# A nanobody against a PIN domain nuclease

The target is a PIN domain nuclease from a toxin-antitoxin system of Pseudomonadota.

Target sequence: MRLLLDTHILLWLAGNDPRLPKTVLQLVEDTRNTLVFSAASMWEIAVKRSRGRPDFPHDAPVIRQALLDAGYQELAIDSHHAMASTELPKIHGDPFDRILIAQAQLGGMVLVTADQTVARYPGAIKLV

Starting nanobody, numbered sequentially along the chain: EVQLVESGGGLVQPGGSLTLSCAASGFTIRRFAMAWYRQAPGKKRELVAAIKGLDNTEYMDSVKGRFTISRDNAKNSVYLQMNSLRAEDTAVYYCARRLLSTGTVLSWGQGTLVTVSS

Folding the sequences together gives this model.
């Protein structure tokens, strides 16, 4: 399966965060899955870093390279993604999450998330 | 249960060679960054070599050209070929599992001693 990993999942993977669900480790370990991350998540990580959280040790460039080295595929944002994100039902307001939902729907990917609000959207969403 | 079991350590003369092996169980090594670390007495544990999900490799500067990390996914095992050994390579060598290169080590082996001495 092609799995689009949301930003929190990527951060938990990068930091070996104990909040990372065992189900995500199983998905990542399964070589039948293609692991995908969005440029939108790299943008969100860069924004979060710029806000100066002392317990966030990773830069977006560092995380991006670690993901690429591990064989994850990067997904660019195009104008179809951006336009589709504005047409989603008003269930979730975060523009980064709305881009991810739109990208998963348009690309036929399974969006992996721990956010119950994101999981209310139509499409293939794996709530973990 | 995750286990990493090192073998192949021993006493060797300067200029000699050894092959270290790490047998993994309880997980599949294919999607992890696997690594060898070493620790000499009184020194910090240091990364020696790593092999990542696309088999791209990384080495500390002092071992480049002398050491080669490899893996066999079918045997769920990681190897370190050590050539042209020097006295400063004397250490306990640890196999390690990492999820991504940015995180801490998830799992350590028990270690295997390598002694390079005349």
């Amino acid at each position: 399966m092609r799995l689009l990993l949301d930003t929190h999942i990527l951060l938990w993977l990068a930091g070996n965060d104990p909040r990372l669900p065992k189900t995500v480790l199983q998905l990542v370990e399964d070589t039948r899955n293609t692991l995908v991350f969005s440029a939108a998540s790299m943008w969100e990580i860069a924004v979060k870093r710029s806000r100066g959280r002392p317990d966030f040790p990773h830069d977006a460039p560092v995380i991006r390279q670690a993901l690429l080295d591990a064989g994850y595929q990067e997904l660019a944002i195009d104008s179809h993604h951006a336009m589709a994100s504005t047409e989603l039902p008003k269930i979730h307001g975060d523009p980064f999450d709305r881009i991810l939902i739109a990208q998963a729907q348009l690309g036929g990917m399974v969006l992996v998330t721990a956010d119950q609000t994101v999981a209310r959207y139509p499409g293939a969403i794996k709530l973990v | 249960e995750v286990q990493l079991v090192e073998s192949g350590g021993g006493l060797v003369q300067p200029g000699g060679s050894l092959t270290l092996s790490c047998a993994a169980s309880g997980f599949t090594i294919r999607r992890f960054a696997m690594a060898w670390y070493r620790q000499a007495p009184g020194k910090k544990r240091e990364l020696v070599a790593a092999i990542k999900g696309l088999d791209n490799t990384e080495y500390m500067d002092s071992v480049k050209g002398r050491f080669t990390i490899s893996r066999d996914n079918a045997k769920n095992s990681v190897y370190l070929q050590m050539n042209s050994l020097r006295a400063e390579d004397t250490a306990v060598y640890y196999c390690a599992r990492r999820l991504l290169s940015t995180g801490t080590v998830l799992s350590w082996g028990q270690g295997t001693l390598v002694t390079v001495s005349s």

All structures and effects on binding described here are computed predictions, not laboratory measurements.

## CDR2 beside target Asp69

The first mutant carries Leu54→Asp in the binder's CDR2, and the predicted verdict is an impaired binder. Leu54 rests against target Gly71. Asp54 instead lies against target Asp69 and makes a backbone hydrogen bond with it, which brings two negative charges close together. Their repulsion probably outweighs the new bond, although contacts also rearrange in CDR1 and CDR3. The starting design remains the reference, the best design so far.

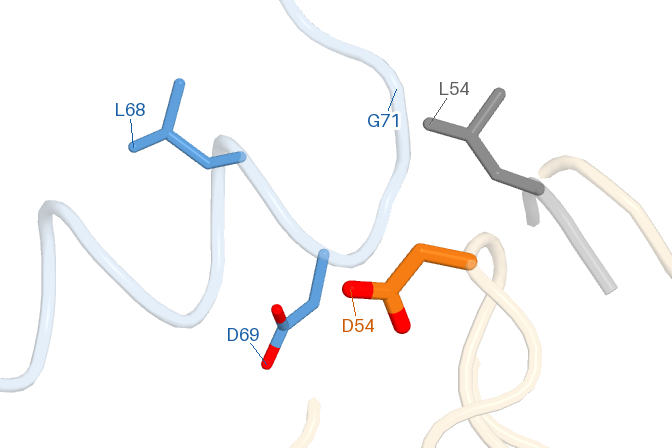
Leu54→Asp beside target Leu68, Asp69 and Gly71, with the old side chain gray, the new one orange and target residues blue. Here and below, any dashes link polar atoms that lie close in one sampled model; some don't hold up in repeat predictions, and the text doesn't count them.

## Across the binding loops

Were the binder to take on Ala33→Gly, Leu54→Ile and Leu99→Pro, one in each CDR, the expected result would be better binding. Position 33 has no steady target contact before or after. Ile54 trades target Gly71 for a light touch on Asp69, and Pro99 grazes target Leu13 and Gly15 where Leu99 sat against Leu13 and Leu25.

The whole pose shifts, so that binder Arg30 leaves target Thr31 for Ala70 and the backbone of Asp69, while binder Phe32 gains target Leu25. The benefit may lie in this reseating, but no single edit can be credited. All three enter the reference.

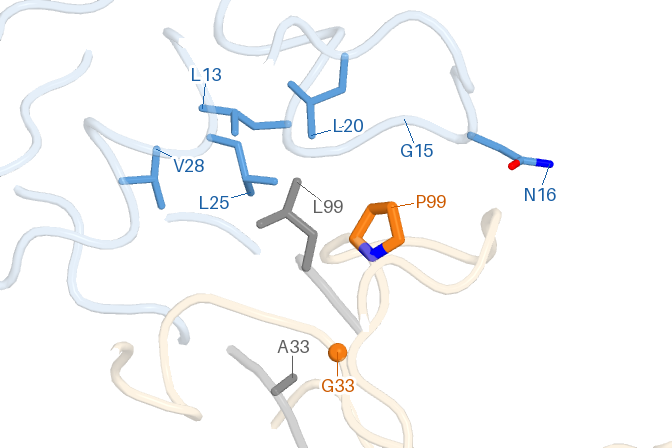
Leu99→Pro and Ala33→Gly, with target residues including Leu13, Gly15 and Leu25.

The pairing of Thr28→Leu in CDR1 with Thr102→Ser in CDR3 is modelled as affinity-enhancing. Leu28 lies against target Thr31, as the threonine did, and position 102 moves its faint contacts from target Gly15 and Asn16 to Asp17 and Pro18. These small differences do not explain the gain. Both edits carry forward.

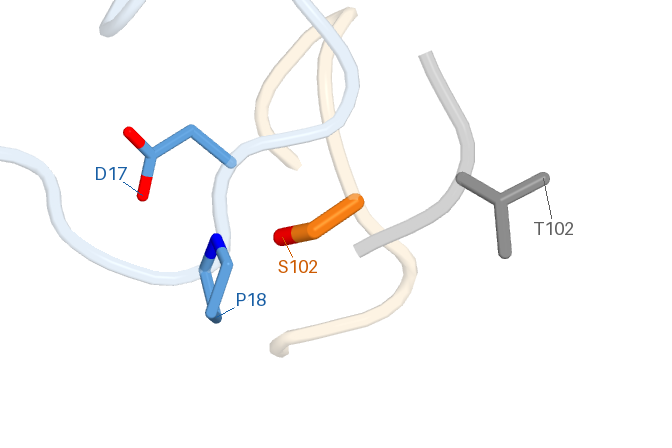
Thr102→Ser with target Asp17 and Pro18.

What Pro99→Ala and Ser102→Arg produce together in CDR3 is far weaker predicted binding. In the reference, Pro99 sits against target Leu20, and Ser102 brushes Asp17 and Pro18. The mutant cannot be placed reliably, so its contacts are unknown. Losing proline's rigidity could loosen the loop, or arginine could be too bulky here. Neither edit is kept.

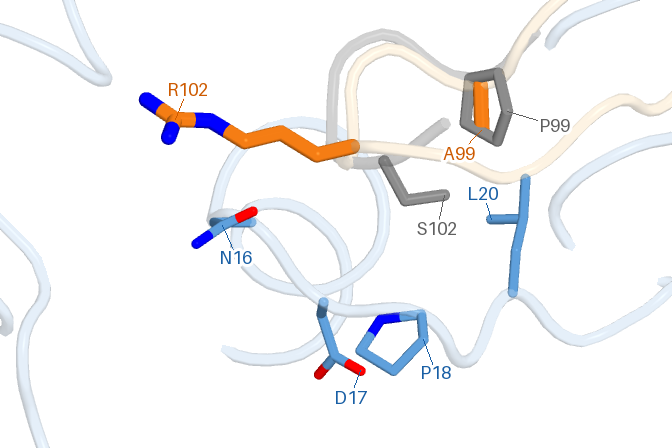
Ser102→Arg and Pro99→Ala laid onto the earlier design's pose, with target Asn16, Asp17, Pro18 and Leu20.

## CDR1 and the target helices

With Phe32→Tyr in CDR1, computed target engagement falls far below the reference. Phe32 nestles against target Leu25, Val28 and Glu29, whereas the mutant finds no convincing pose. Tyrosine adds only a hydroxyl, which suggests that this largely nonpolar spot lacks the room or a hydrogen-bonding partner for it. Phe32 stays.

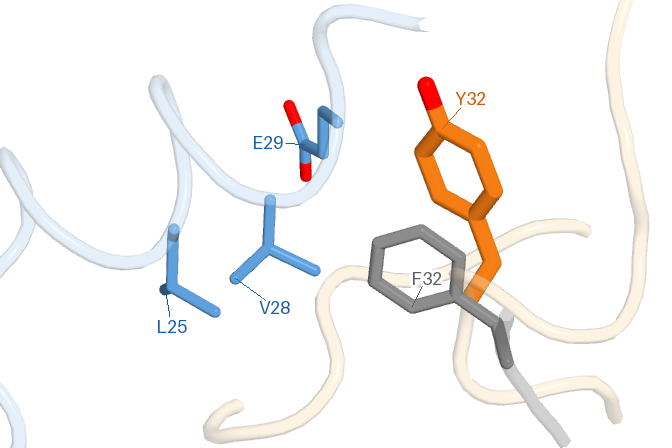
Phe32→Tyr with target Leu25, Val28 and Glu29.

For the mutant combining Arg30→Phe, Ile54→Asn and Leu100→Tyr, the predicted verdict is a severely impaired binder. Arg30 hydrogen-bonds to the backbone of target Asp69 and lies along Ala70 and Gly71. Ile54 only grazes target Asp69, as Leu100 in CDR3 does Leu13, Ala66 and Ala70. Phenylalanine cannot supply arginine's hydrogen bond, but with three edits and no trustworthy pose the blame cannot be assigned. The reference stands.

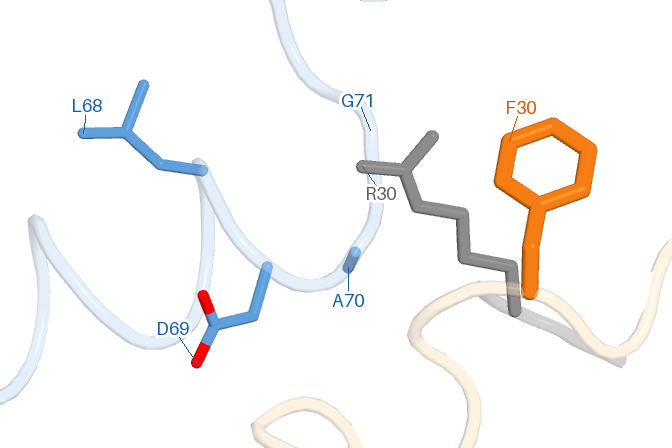
Arg30→Phe laid onto the earlier design's pose, with target Leu68, Asp69, Ala70 and Gly71.

Were the binder to take on Arg30→Leu alone, the expected result would be a large loss of binding. No dependable pose emerges. Leucine could offer nonpolar surface to target Ala70 and Gly71, but its side chain cannot donate a hydrogen bond to the Asp69 backbone. Carbonyls near the end of a helix often lack partners, so arginine's reach and polar tip probably matter. Arg30 is retained.

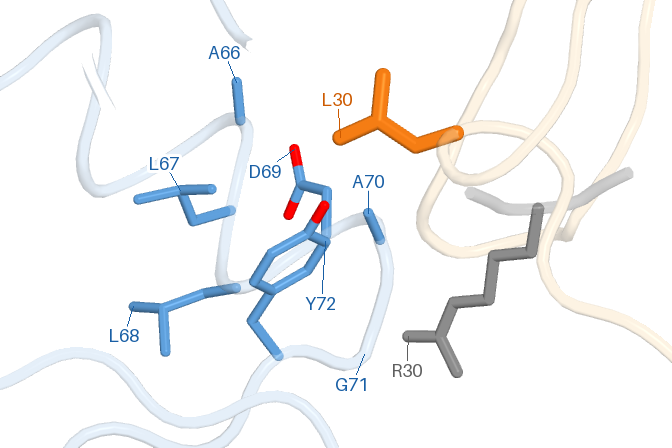
Arg30→Leu with the target stretch from Ala66 to Tyr72.

## The tip and base of CDR3

Ser101→Tyr is modelled as strongly affinity-reducing. Ser101 hydrogen-bonds to the backbones of target Trp12 and Asp17 and contacts Ala14 and Asn16. Tyr101 keeps Ala14 but gives up those bonds, reaching target Ile63 and hydrogen-bonding to His58. The new contacts evidently do not compensate, perhaps because the rigid, polar-tipped ring fits this surface poorly. The edit is dropped.

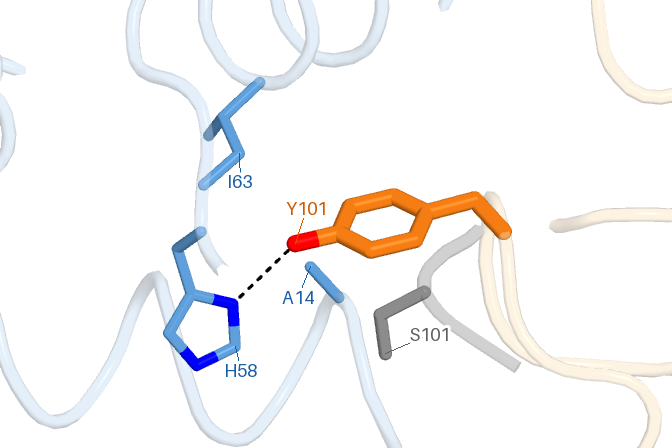
Ser101→Tyr, with the old binder laid onto the new pose, beside target Ala14, His58 and Ile63.

What Arg97→Thr produces at the base of CDR3 is much weaker predicted binding. Arg97 lies against target Glu29 and forms a salt bridge with it, while the mutant has no well-defined placement. Threonine is short and neutral, so losing the charge pair is the likely cause. The reference keeps Arg97.

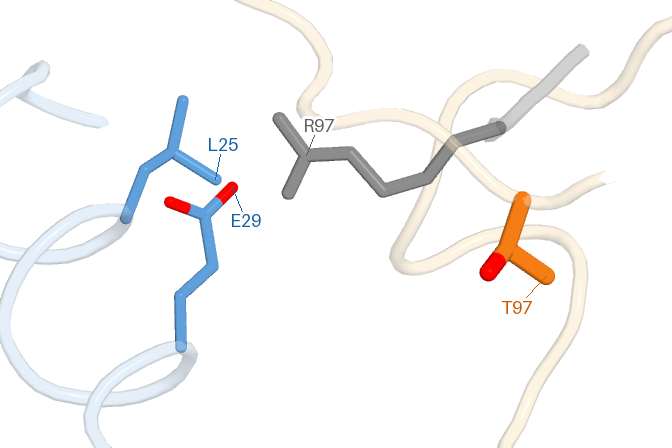
Arg97→Thr with target Leu25 and Glu29.

With Arg98→Leu, one residue along, computed engagement improves on the reference. Neither side chain makes steady contact with the target, so the contacts offer no explanation. An indirect effect on the shape of CDR3 is possible. Leu98 joins the reference.

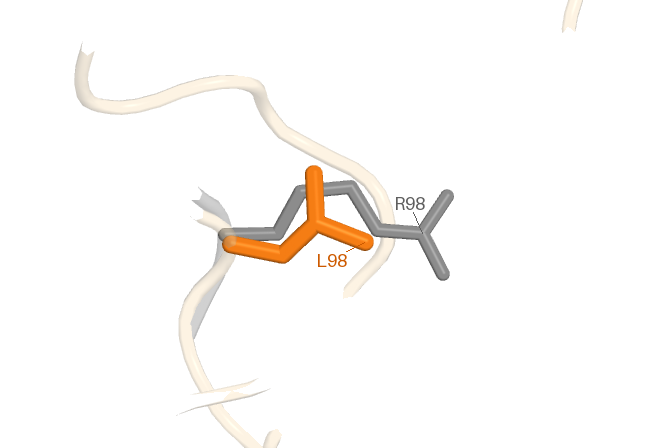
Arg98→Leu, with no target residue close enough to be drawn.

## The CDR1 and CDR2 face

The mutant with Phe27→Tyr, Arg31→Glu and Ile54→Val is predicted to be a greatly impaired binder. In the reference, Phe27 skims target Glu29 and Thr31, and Ile54 now rests on Asp69. Arg31 hydrogen-bonds to the backbones of target Val28, Asp30 and Asn33 and lies against Val28 and Leu35.

The mutant yields no reliable pose. Glutamate cannot donate hydrogen bonds to carbonyls, making Arg31→Glu the natural suspect, though it is not tested alone. All three edits are discarded.

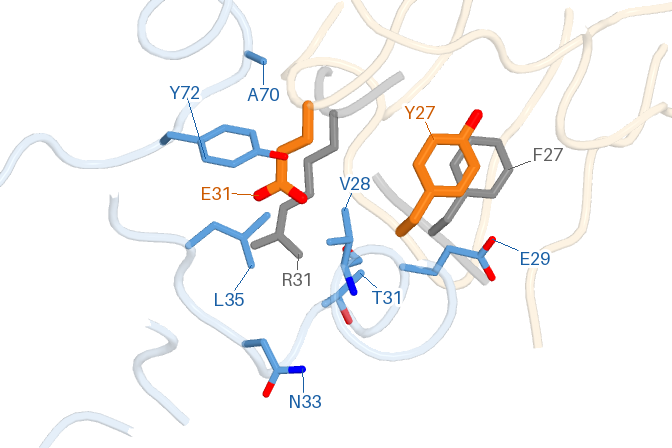
Arg31→Glu and Phe27→Tyr, with target residues including Val28, Glu29, Thr31, Asn33 and Leu35.

Were the binder to adopt Leu28→Ser and Ile54→Asn, we would expect a loss of binding. Ser28 hardly reaches target Thr31, which leucine contacted well, while Asn54 still lies against Asp69. Farther away, binder Ser101 loses its hydrogen bonds to target Trp12 and Asp17. Thinner packing at position 28 or the disturbance in CDR3 could contribute, and the two edits cannot be separated. The reference is unchanged.

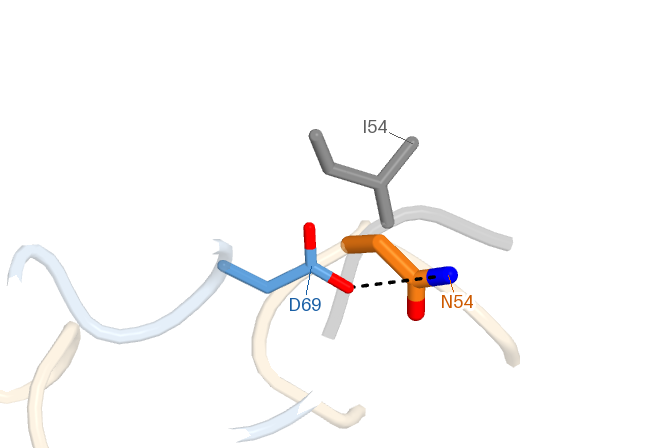
Ile54→Asn with target Asp69.

Arg30→Leu, now on the reference containing Leu98, is modelled as strongly affinity-reducing. Here Arg30 lies along target Asp69, Ala70 and Gly71 and keeps its bond to the Asp69 backbone. With leucine the binder again cannot be placed with confidence, which strengthens the inference that this polar contact helps seat it. Arg30 stays.

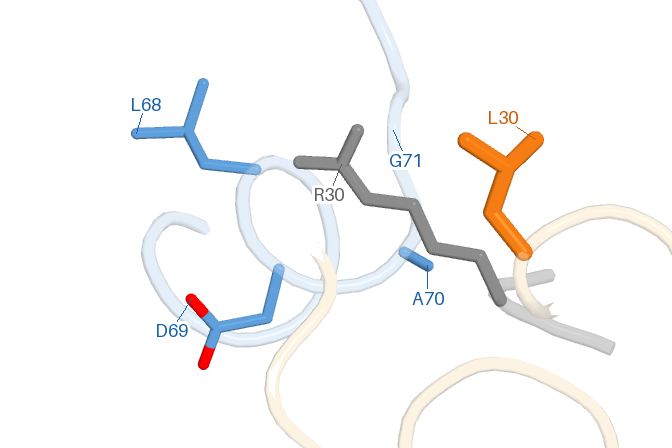
Arg30→Leu with target Leu68, Asp69, Ala70 and Gly71.

Together, Gly26→Tyr in CDR1 and Gly53→Arg and Ile54→His in CDR2 produce far weaker predicted binding. Gly26 just brushes target Glu29, Gly53 has no steady contact, and Ile54 rests on target Asp69. No credible pose is available for comparison. Large side chains in place of glycines may crowd the loops or strain their backbones, but the histidine could also contribute. None is kept.

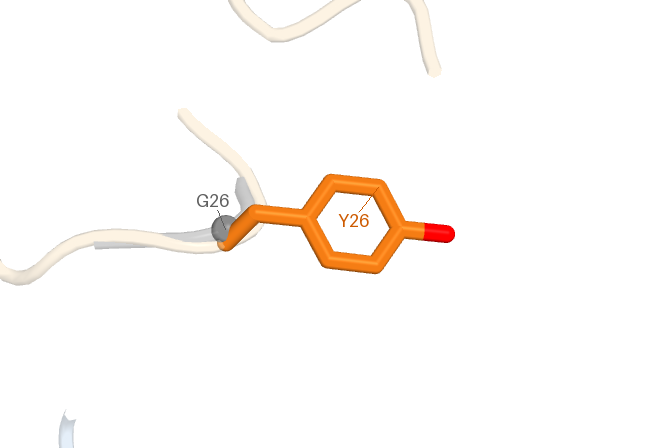
Gly26→Tyr laid onto the earlier design's pose, with no target residue near enough to be drawn.

## CDR3 beside target Ala14

With Ser101→Leu, computed engagement rises above the reference. Serine's hydrogen bonds to target Trp12, Leu13 and Asp17 give way to a backbone bond with Ala14, and the leucine side chain settles against target Phe56, His58, Val62, Ile63 and Ala66. Elsewhere, binder Val2 and Phe27 take over packing against target Glu29 from Phe32 and Arg97, although the Arg97 salt bridge persists.

Covering the mostly hydrophobic patch probably more than repays the lost bonds. Tyrosine also reached toward it, on an earlier reference, and fared badly, so the advantage seems to lie in leucine's shape and nonpolar character more than in added size. Leu101 is kept.

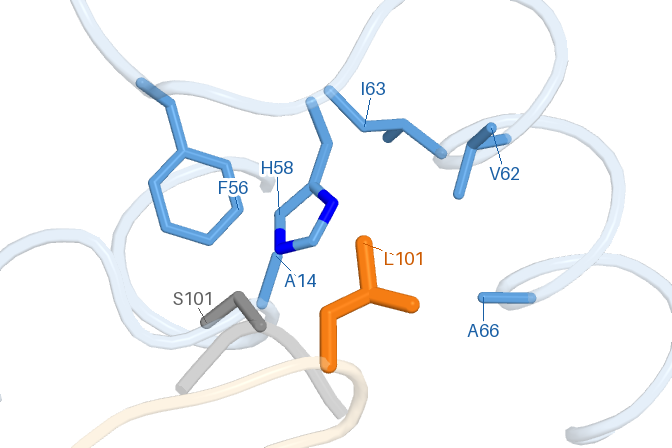
Ser101→Leu, with the old binder laid onto the new pose, beside target Ala14, Phe56, His58, Val62, Ile63 and Ala66.

## The whole interface

This mutant is the best design overall and is predicted to bind far better than the start. It carries Thr28→Leu, Ala33→Gly, Leu54→Ile, Arg98→Leu, Leu99→Pro, Ser101→Leu and Thr102→Ser.

Final sequence: EVQLVESGGGLVQPGGSLTLSCAASGFLIRRFGMAWYRQAPGKKRELVAAIKGIDNTEYMDSVKGRFTISRDNAKNSVYLQMNSLRAEDTAVYYCARLPLLSGTVLSWGQGTLVTVSS

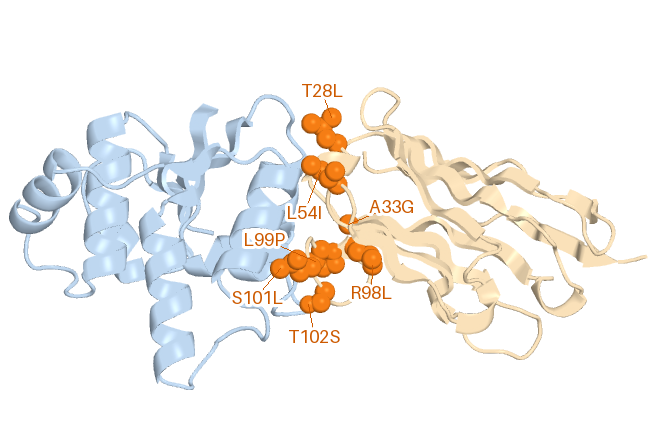
The whole final complex, with the target pale blue, the binder pale orange and side chains that differ from the start as orange spheres.

Against this target, the predictions favor a binder that combines arginine anchors with well-fitted nonpolar side chains. Binder Arg30 bonds to the backbone of target Asp69, and Arg97 pairs with target Glu29, both supported by single edits. Arg31 bonds to the target backbone at Val28, Asp30 and Asn33, though its importance is less directly tested. The main nonpolar contacts are Phe32 on target Leu25 and Val28, and Leu101 on the target patch around Phe56 and Ile63. The CDR3 backbone at positions 100 to 102 adds hydrogen bonds to target Leu13 and Ala14.

The predictions also favor binder Leu98, despite its lack of steady contact, while Leu28, Gly33, Ile54, Pro99 and Ser102 are supported only in combination. They disfavor an acidic residue at binder position 54 beside target Asp69, tyrosine at 32 or 101, and shorter, neutral replacements for Arg30 or Arg97.